# Designing a minibinder against an HPF/RaiA family protein

A proline, the second of a pair, sits in a loop between a strand and a helix of the target, an HPF/RaiA family ribosome-associated protein from Xanthomonadales. A 93-residue minibinder rests against this loop, pairs with the strand and reaches across the helix. All structures and effects on binding here are computed predictions, not measurements.

Target sequence: MNIPVEITYLGLPPSPALSDHITRHAHRLQHFAPRLQACRVTVSRSEHRHHSGNRFSVTAHASLPGGEFHAGRSCEADRAHEDAYVAASEAIDALRRQLEEFQTIRRERAQSDGRPHGDAA

Starting binder: SKSLQEKLKENPSNMTAKELVDKALAILKEAGKKVIKASIFDSENDKETVLAEFGDASSYKAKNYTVLYIPLGPYYDGGEELPLFIPFEIENN

Modelled complex:
Amino acid sequence: MNIPVEITYLGLPPSPALSDHITRHAHRLQHFAPRLQACRVTVSRSEHRHHSGNRFSVTAHASLPGGEFHAGRSCEADRAHEDAYVAASEAIDALRRQLEEFQTIRRERAQSDGRPHGDAA
Amino acid sequence: SKSLQEKLKENPSNMTAKELVDKALAILKEAGKKVIKASIFDSENDKETVLAEFGDASSYKAKNYTVLYIPLGPYYDGGEELPLFIPFEIENN
């Protein structure tokens, strides 16, 4: 069953193409974290006084039993929609890496708590 | 509380796309959300098919929005989930 994915657009109109892109990538997180409960993604557009173009920020938030995880990315834009896609892909990929690291730490703790072989070596 | 996706799955399967959209819109209206439209998005052809439109969707500049992307699993027996795109406004205040 696919988890709920909530996408918030701040300072730009909602895009079905970008929403589909984000949702597909967020759903793939379930392959790496089967206990994922929800994913929230925020896409923000702002102008920065020291830059001549738009800046996009994407933050991704994942909820699991035992933790919450956050990742964010920003891109400077030659073309607004391409940079938002890149930022979204990178934010979700960073979130994936955090989830994989969290599972590794849990596995190592479970092994050190009860693994007889580790004691015998 | 239950998500829209969870509420949609509580009912028997085999709803048409229109019936599912009508149910989703009723749930959002009950929750006080100002829905802009409901559409199906075909990503392979970059094509949006609008199923319902509300208010002045063309004036959504400078506003904040939340979007529910709703994969309609057991409610769609065509062998593929129907991806719904339902943006609704959130207040800036």

Each step mutates the baseline, the best binder so far.

## 1. Tyr69His/Pro87Phe

Does Tyr69His/Pro87Phe weaken predicted binding?

No, it strengthens it, and both mutations enter the baseline. On the binder's fourth strand, Pro87 touched the target's Pro14; in a shifted pose, Phe87 lies against helix residues Ser19, Asp20 and Thr23. On the third strand, His69 trades tyrosine's hydrogen bond with the target's Asp20 for one with the Val5 backbone. Broader helix coverage may help, though neither mutation is isolated.

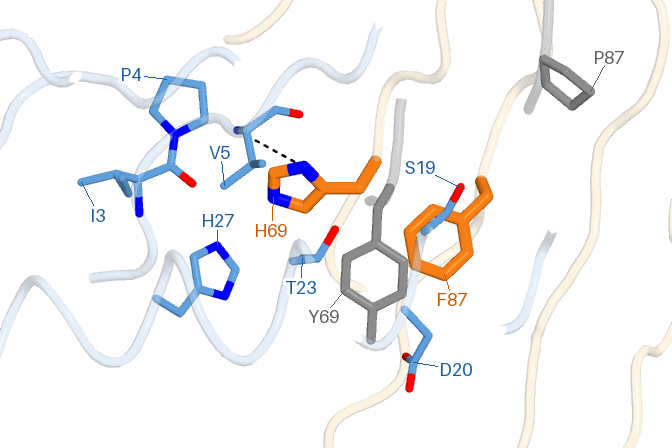
Tyr69His/Pro87Phe near target Val5, Ser19, Asp20 and Thr23, with old side chains gray, new ones orange and target residues blue. Only one of the repeated predictions is pictured each time, with dashes for its possible hydrogen bonds; the discussion ignores those that don't recur across predictions.

## 2. Tyr65Asp/Phe85Ile

Is predicted binding impaired by Tyr65Asp/Phe85Ile?

Yes, severely, and no reliable pose emerges. The binder's Tyr65 paired its backbone with the target's Tyr9 and covered Pro13 and Pro14, while Phe85 met the target's Thr23, Arg24 and His27. Both rings disappear, and a charged aspartate probably suits the nonpolar prolines poorly.

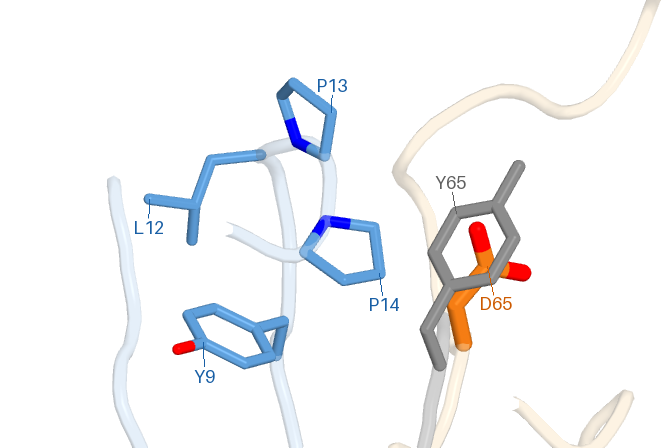
Tyr65Asp beside target Tyr9, Leu12, Pro13 and Pro14.

## 3. Leu68Ala/Phe87Glu/Glu89Arg

How should Leu68Ala/Phe87Glu/Glu89Arg rank against the baseline in predicted binding?

Far below it, without a trustworthy pose. The binder's strand residues Leu68, Phe87 and Glu89 touched the target's Glu6, helix and Pro14, respectively. Glutamate at 87 could repel the target's Asp20, but any of the mutations might contribute.

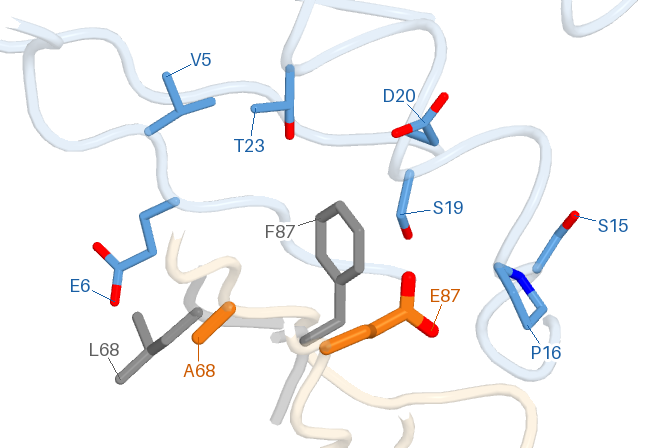
Phe87Glu and Leu68Ala, laid onto the earlier pose, near target Glu6, Ser19, Asp20 and Thr23.

## 4. Lys37Arg/Glu48Asp

Is Lys37Arg/Glu48Asp expected to weaken binding?

Yes, greatly, and the complex cannot be placed with confidence. On the binder's first two strands, Lys37 grazed the target's Pro16 and Glu48 rested against it. Both mutations preserve charge, and these modest contacts do not explain so large a loss.

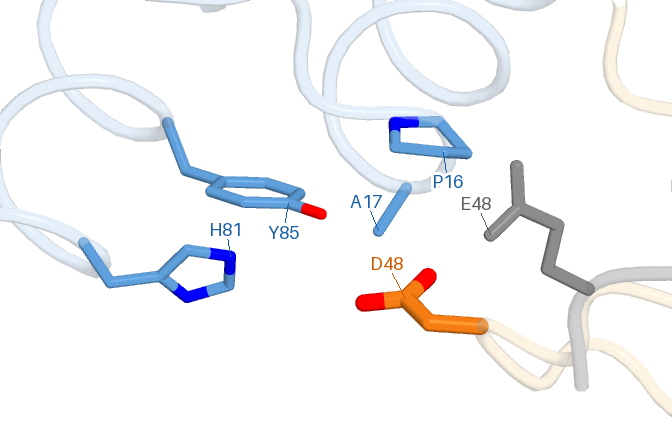
Glu48Asp, laid onto the earlier pose, near target Pro16 and Ala17.

## 5. Ser43Thr/Tyr60Lys

Does Ser43Thr/Tyr60Lys impair modelled binding?

Yes, badly, leaving no dependable pose. In the binder's loops, Ser43 only brushed the target's Asp20 and Arg24, while Tyr60 lay against Pro13. Flexible, charged lysine may cover a proline less well than a flat ring, although threonine's added branch could also matter.

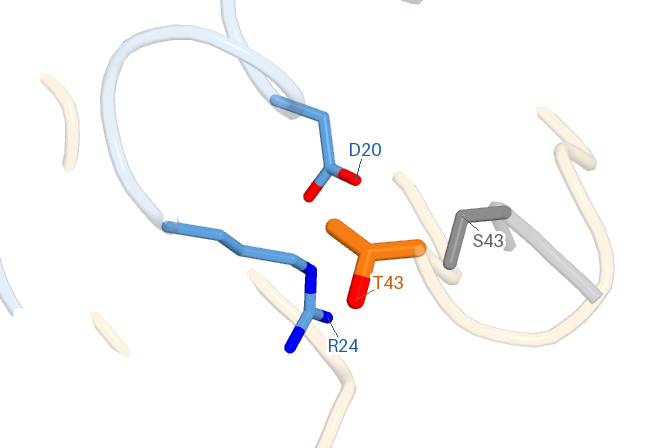
Ser43Thr, laid onto the earlier pose, near target Asp20 and Arg24.

## 6. His69Tyr/Phe85Arg

Where should His69Tyr/Phe85Arg rank against the baseline in predicted binding?

Above it, so both mutations are carried forward. The binder's restored Tyr69 still touches the target's Val5 and Thr23, but hydrogen-bonds to His27 instead of the Val5 backbone. Arg85 keeps phenylalanine's contact with the target's Thr23 and adds a salt bridge to Asp20, despite the like charge of nearby Arg24. Either polar link may help.

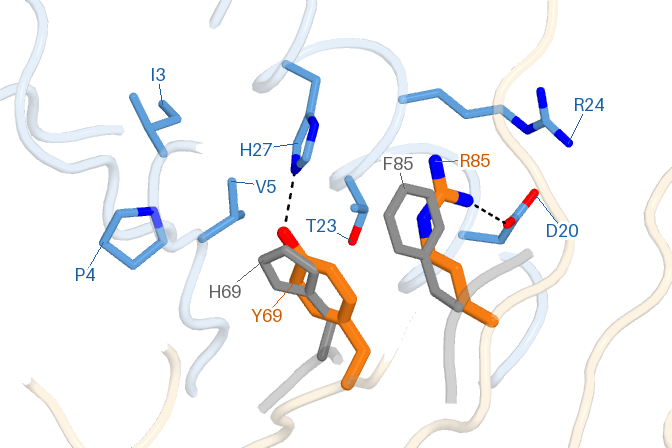
His69Tyr/Phe85Arg near target Val5, Asp20, Thr23, Arg24 and His27.

## 7. Gln5Asp/Glu48Arg/Tyr75Arg

Does Gln5Asp/Glu48Arg/Tyr75Arg weaken predicted binding?

Yes, it does. The binder's first helix loses the contact between residue 5 and the target's Pro4, and loop residue 75 leaves the target's Asn2. Arg48 still touches the target's Pro16, so a looser hold on the N-terminal segment is a plausible cause.

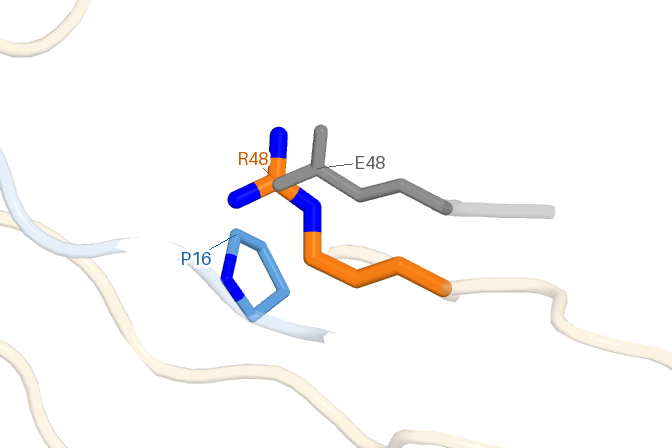
Glu48Arg beside target Pro16.

## 8. Lys9Pro/Ala62Glu/Tyr65Leu

Is binding predicted to suffer from Lys9Pro/Ala62Glu/Tyr65Leu?

Yes, heavily. Proline removes the hydrogen bond from the binder's Lys9 to the target's Ile3 backbone and may distort the binder's helix. Loop residue 62, previously in faint contact, has no steady partner. Leu65 keeps the strand pairing and the target's Pro14 but loses Leu12 and Pro13, suggesting that hydrophobicity alone may not replace the ring.

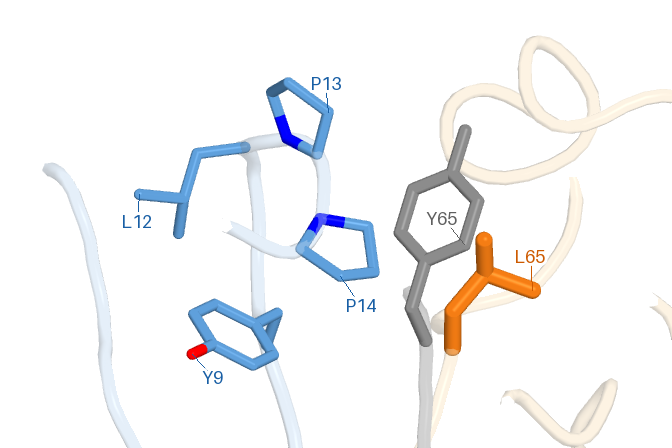
Tyr65Leu beside target Tyr9, Leu12, Pro13 and Pro14.

## 9. Phe41Tyr/Tyr65Arg/Tyr69Gln

How does Phe41Tyr/Tyr65Arg/Tyr69Gln compare with the baseline in predicted binding?

It ranks lower. On the binder's first strand, Tyr41 preserves phenylalanine's contacts with the target's Pro16, Ala17 and Asp20. Arg65 loses the target's Leu12 and Pro13, and Gln69 gives up the His27 hydrogen bond while pairing with the Val5 backbone. The lost rings at 65 and 69 are the likelier causes.

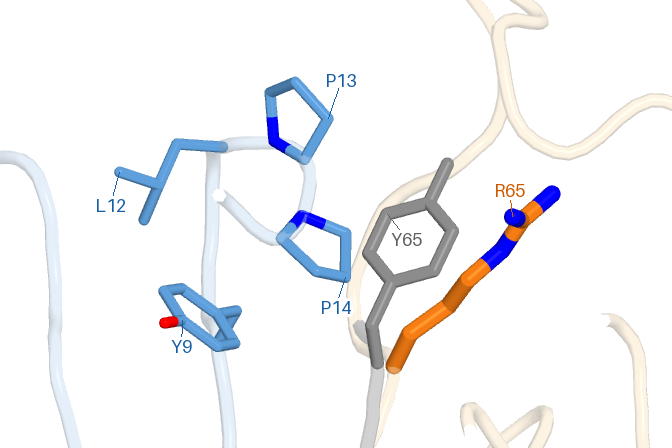
Tyr65Arg beside target Tyr9, Leu12, Pro13 and Pro14.

## 10. Glu81Phe/Glu89Tyr

Does Glu81Phe/Glu89Tyr weaken computed binding?

No, binding looks about the same, and the baseline stays. The binder's loop residue 81 makes no lasting contact in either form. Tyr89 keeps the target's Pro14 and adds Pro16, but lost hydrogen bonds to the Gly11 backbone may offset that gain.

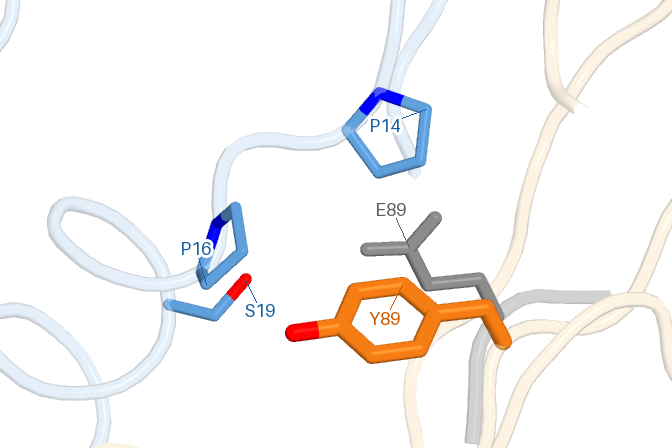
Glu89Tyr near target Pro14, Pro16 and Ser19.

## 11. Tyr65Ser/Val67Ile

Is modelled binding impaired by Tyr65Ser/Val67Ile?

Yes, sharply. Both binder residues keep their backbone hydrogen bonds to the target's strand, and Ile67 adds side-chain contact with Ile7. Small Ser65, however, leaves the target's Leu12, Pro13 and Pro14 entirely. Strand pairing apparently needs support from side chains, although crowding by isoleucine cannot be excluded.

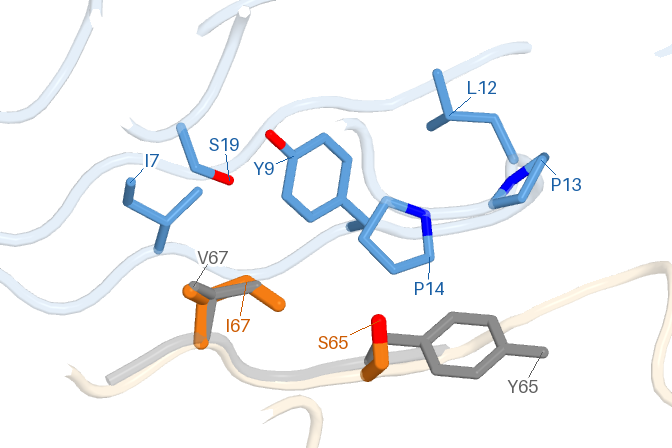
Tyr65Ser/Val67Ile near target Ile7, Tyr9, Leu12, Pro13 and Pro14.

## 12. Phe41Trp/Phe87Met

How should Phe41Trp/Phe87Met rank against the baseline in predicted binding?

Far below it, with no credible pose. Both binder phenylalanines rested on the target's helix, Phe41 at Pro16, Ala17 and Asp20, and Phe87 at Ser19 and Asp20. Tryptophan may be too bulky, or methionine too flexible to replace a flat ring.

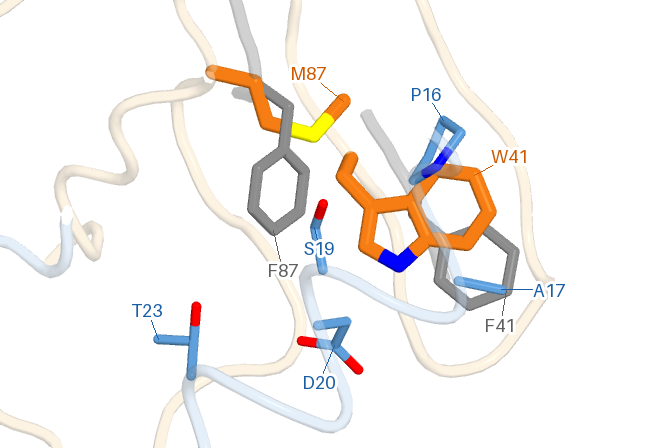
Phe41Trp/Phe87Met near target Pro16, Ala17, Ser19 and Asp20.

## 13. Glu81Pro/Phe87Gln

Is Glu81Pro/Phe87Gln predicted to weaken binding?

Yes, drastically, and the pose becomes uncertain. The binder's Glu81 had no steady partner, which points toward the loss of Phe87 from the target's Ser19 and Asp20. Proline could still disturb the binder's loop.

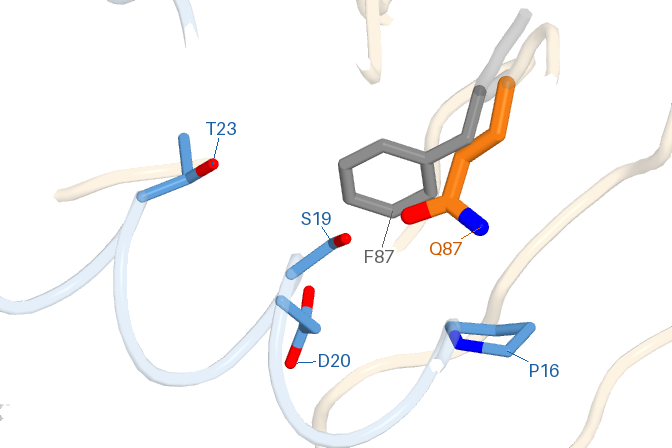
Phe87Gln, laid onto the earlier pose, near target Ser19, Asp20 and Thr23.

## 14. Ser43Gly/Tyr65His/Tyr75His

Does Ser43Gly/Tyr65His/Tyr75His impair predicted binding?

Yes, by a wide margin. The binder's His65 retains strand pairing and the target's Pro14 but misses Leu12 and Pro13. His75 loses the target's Asn2, and Gly43 skims only Asp20, no longer Arg24. Histidine's smaller, more polar ring may be a poor substitute for either tyrosine.

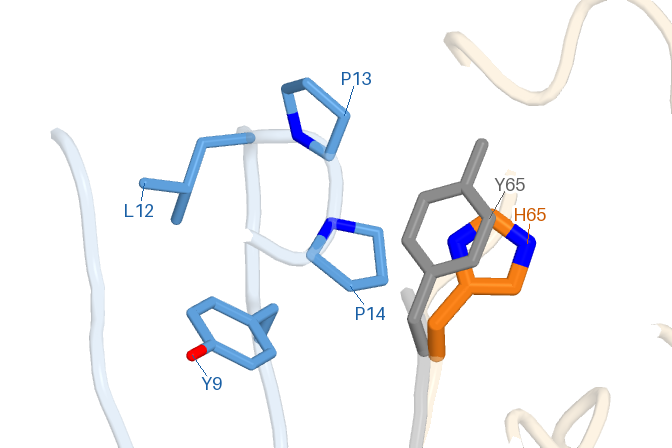
Tyr65His beside target Tyr9, Leu12, Pro13 and Pro14.

## 15. Gln5Arg/Glu6Gln/Lys63Arg

Where does Gln5Arg/Glu6Gln/Lys63Arg stand against the baseline in predicted binding?

Far below it. The binder's Arg5 loses the target's Pro4, while residue 6 remains without a steady partner. Loop residue 63 loses its backbone hydrogen bonds to the target's Gly11 and Leu12, and Tyr65 slips off Leu12 and Pro13. Loosening both ends of the paired strands may explain the drop.

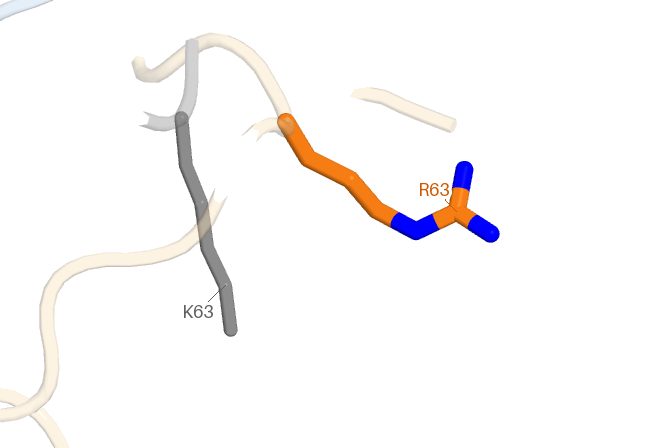
Lys63Arg, with no target residue close enough to be drawn.

## 16. Lys9Met/Gly79Pro/Leu82Lys

Does Lys9Met/Gly79Pro/Leu82Lys weaken predicted binding?

No, it strengthens it, and all three mutations join the baseline. The binder's Met9 exchanges a hydrogen bond to the target's Ile3 backbone for nonpolar contact with Pro4. In the binder's loop, Pro79 newly grazes the target's Arg28, while Lys82 only brushes Arg24, where leucine had rested on Arg24 and His27. Methionine's fit or a stiffer loop could be responsible.

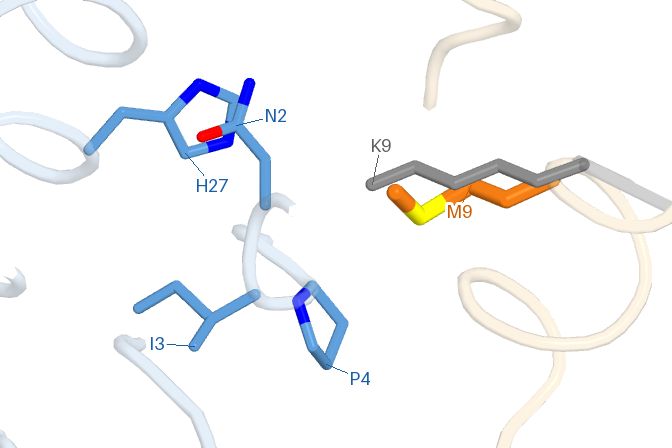
Lys9Met near target Ile3 and Pro4.

## 17. Gln5Glu/Tyr69Phe

Is computed binding impaired by Gln5Glu/Tyr69Phe?

Yes, it is. The binder's Phe69 makes broad contact but lacks the hydroxyl with which tyrosine could hydrogen-bond to the target's His27 and Ile3 backbone. Glu5 leaves the target's Pro4, and the binder's Arg85 loses its salt bridge to Asp20. The added nonpolar contact apparently cannot compensate.

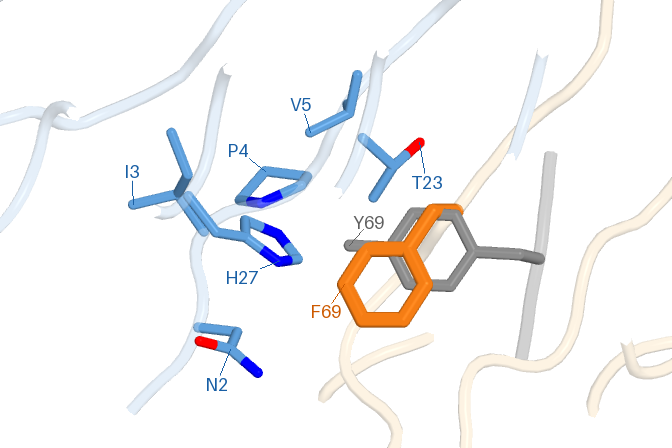
Tyr69Phe near target Ile3, Val5, Thr23 and His27.

## 18. Gln5Ser/Glu6Trp/Lys82Glu

How should Gln5Ser/Glu6Trp/Lys82Glu rank against the baseline in predicted binding?

Below it. The binder's Ser5 and Trp6 keep contact with the target's Pro4, Trp6 also reaches Gln37, and Glu82 forms a salt bridge with Arg24. Yet the binder's Tyr69 loses its hydrogen bonds to the target's Ile3 and His27, which may outweigh those gains.

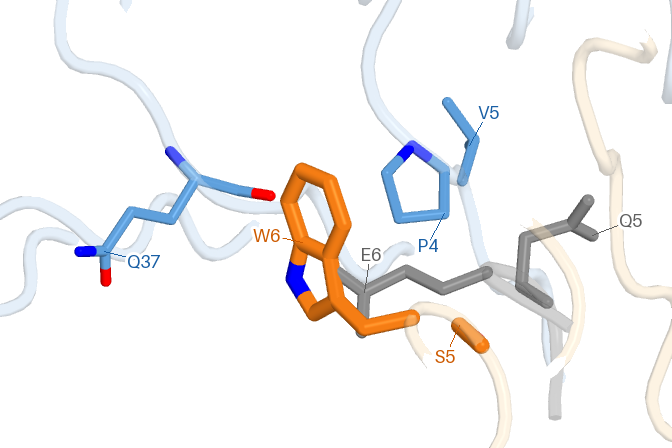
Gln5Ser/Glu6Trp near target Pro4, Val5 and Gln37.

## What this target wants from a binder

The best design comes from step 16 and is predicted to bind far better than the start, with a confidently modelled interface. It carries Lys9Met/Gly79Pro/Leu82Lys/Phe85Arg/Pro87Phe, with tyrosine restored at 69.

Final binder: SKSLQEKLMENPSNMTAKELVDKALAILKEAGKKVIKASIFDSENDKETVLAEFGDASSYKAKNYTVLYIPLGPYYDGPEEKPLRIFFEIENN

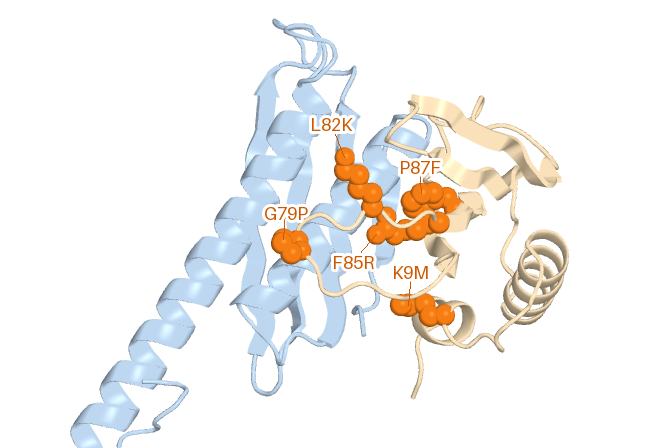
The final complex, with the target pale blue, the binder pale orange and side chains that differ from the start as orange spheres.

Every mutation was tested in combination, so individual preferences are inferences. Along the target's strand, the predictions favor backbone pairing from binder residues 65 and 67 to Tyr9 and Ile7. They favor tyrosine at 65, against the target's Pro14, since every variant replacing it fares worse. Tyrosine also suits 69, where its ring meets the target's Val5 and Thr23 and its hydroxyl can form hydrogen bonds.

Across the target's helix, the predictions favor phenylalanines at binder positions 41 and 87, and an arginine at 85 that pairs with Asp20. The target's other prolines appear to suit largely uncharged partners: the binder's Tyr60 at Pro13, and Gln5 and Met9 at Pro4.

The predictions disfavor removing these aromatic rings, placing a charge at binder position 5 or proline in its first helix, and gaining peripheral contacts at the expense of Tyr69's hydrogen bonds.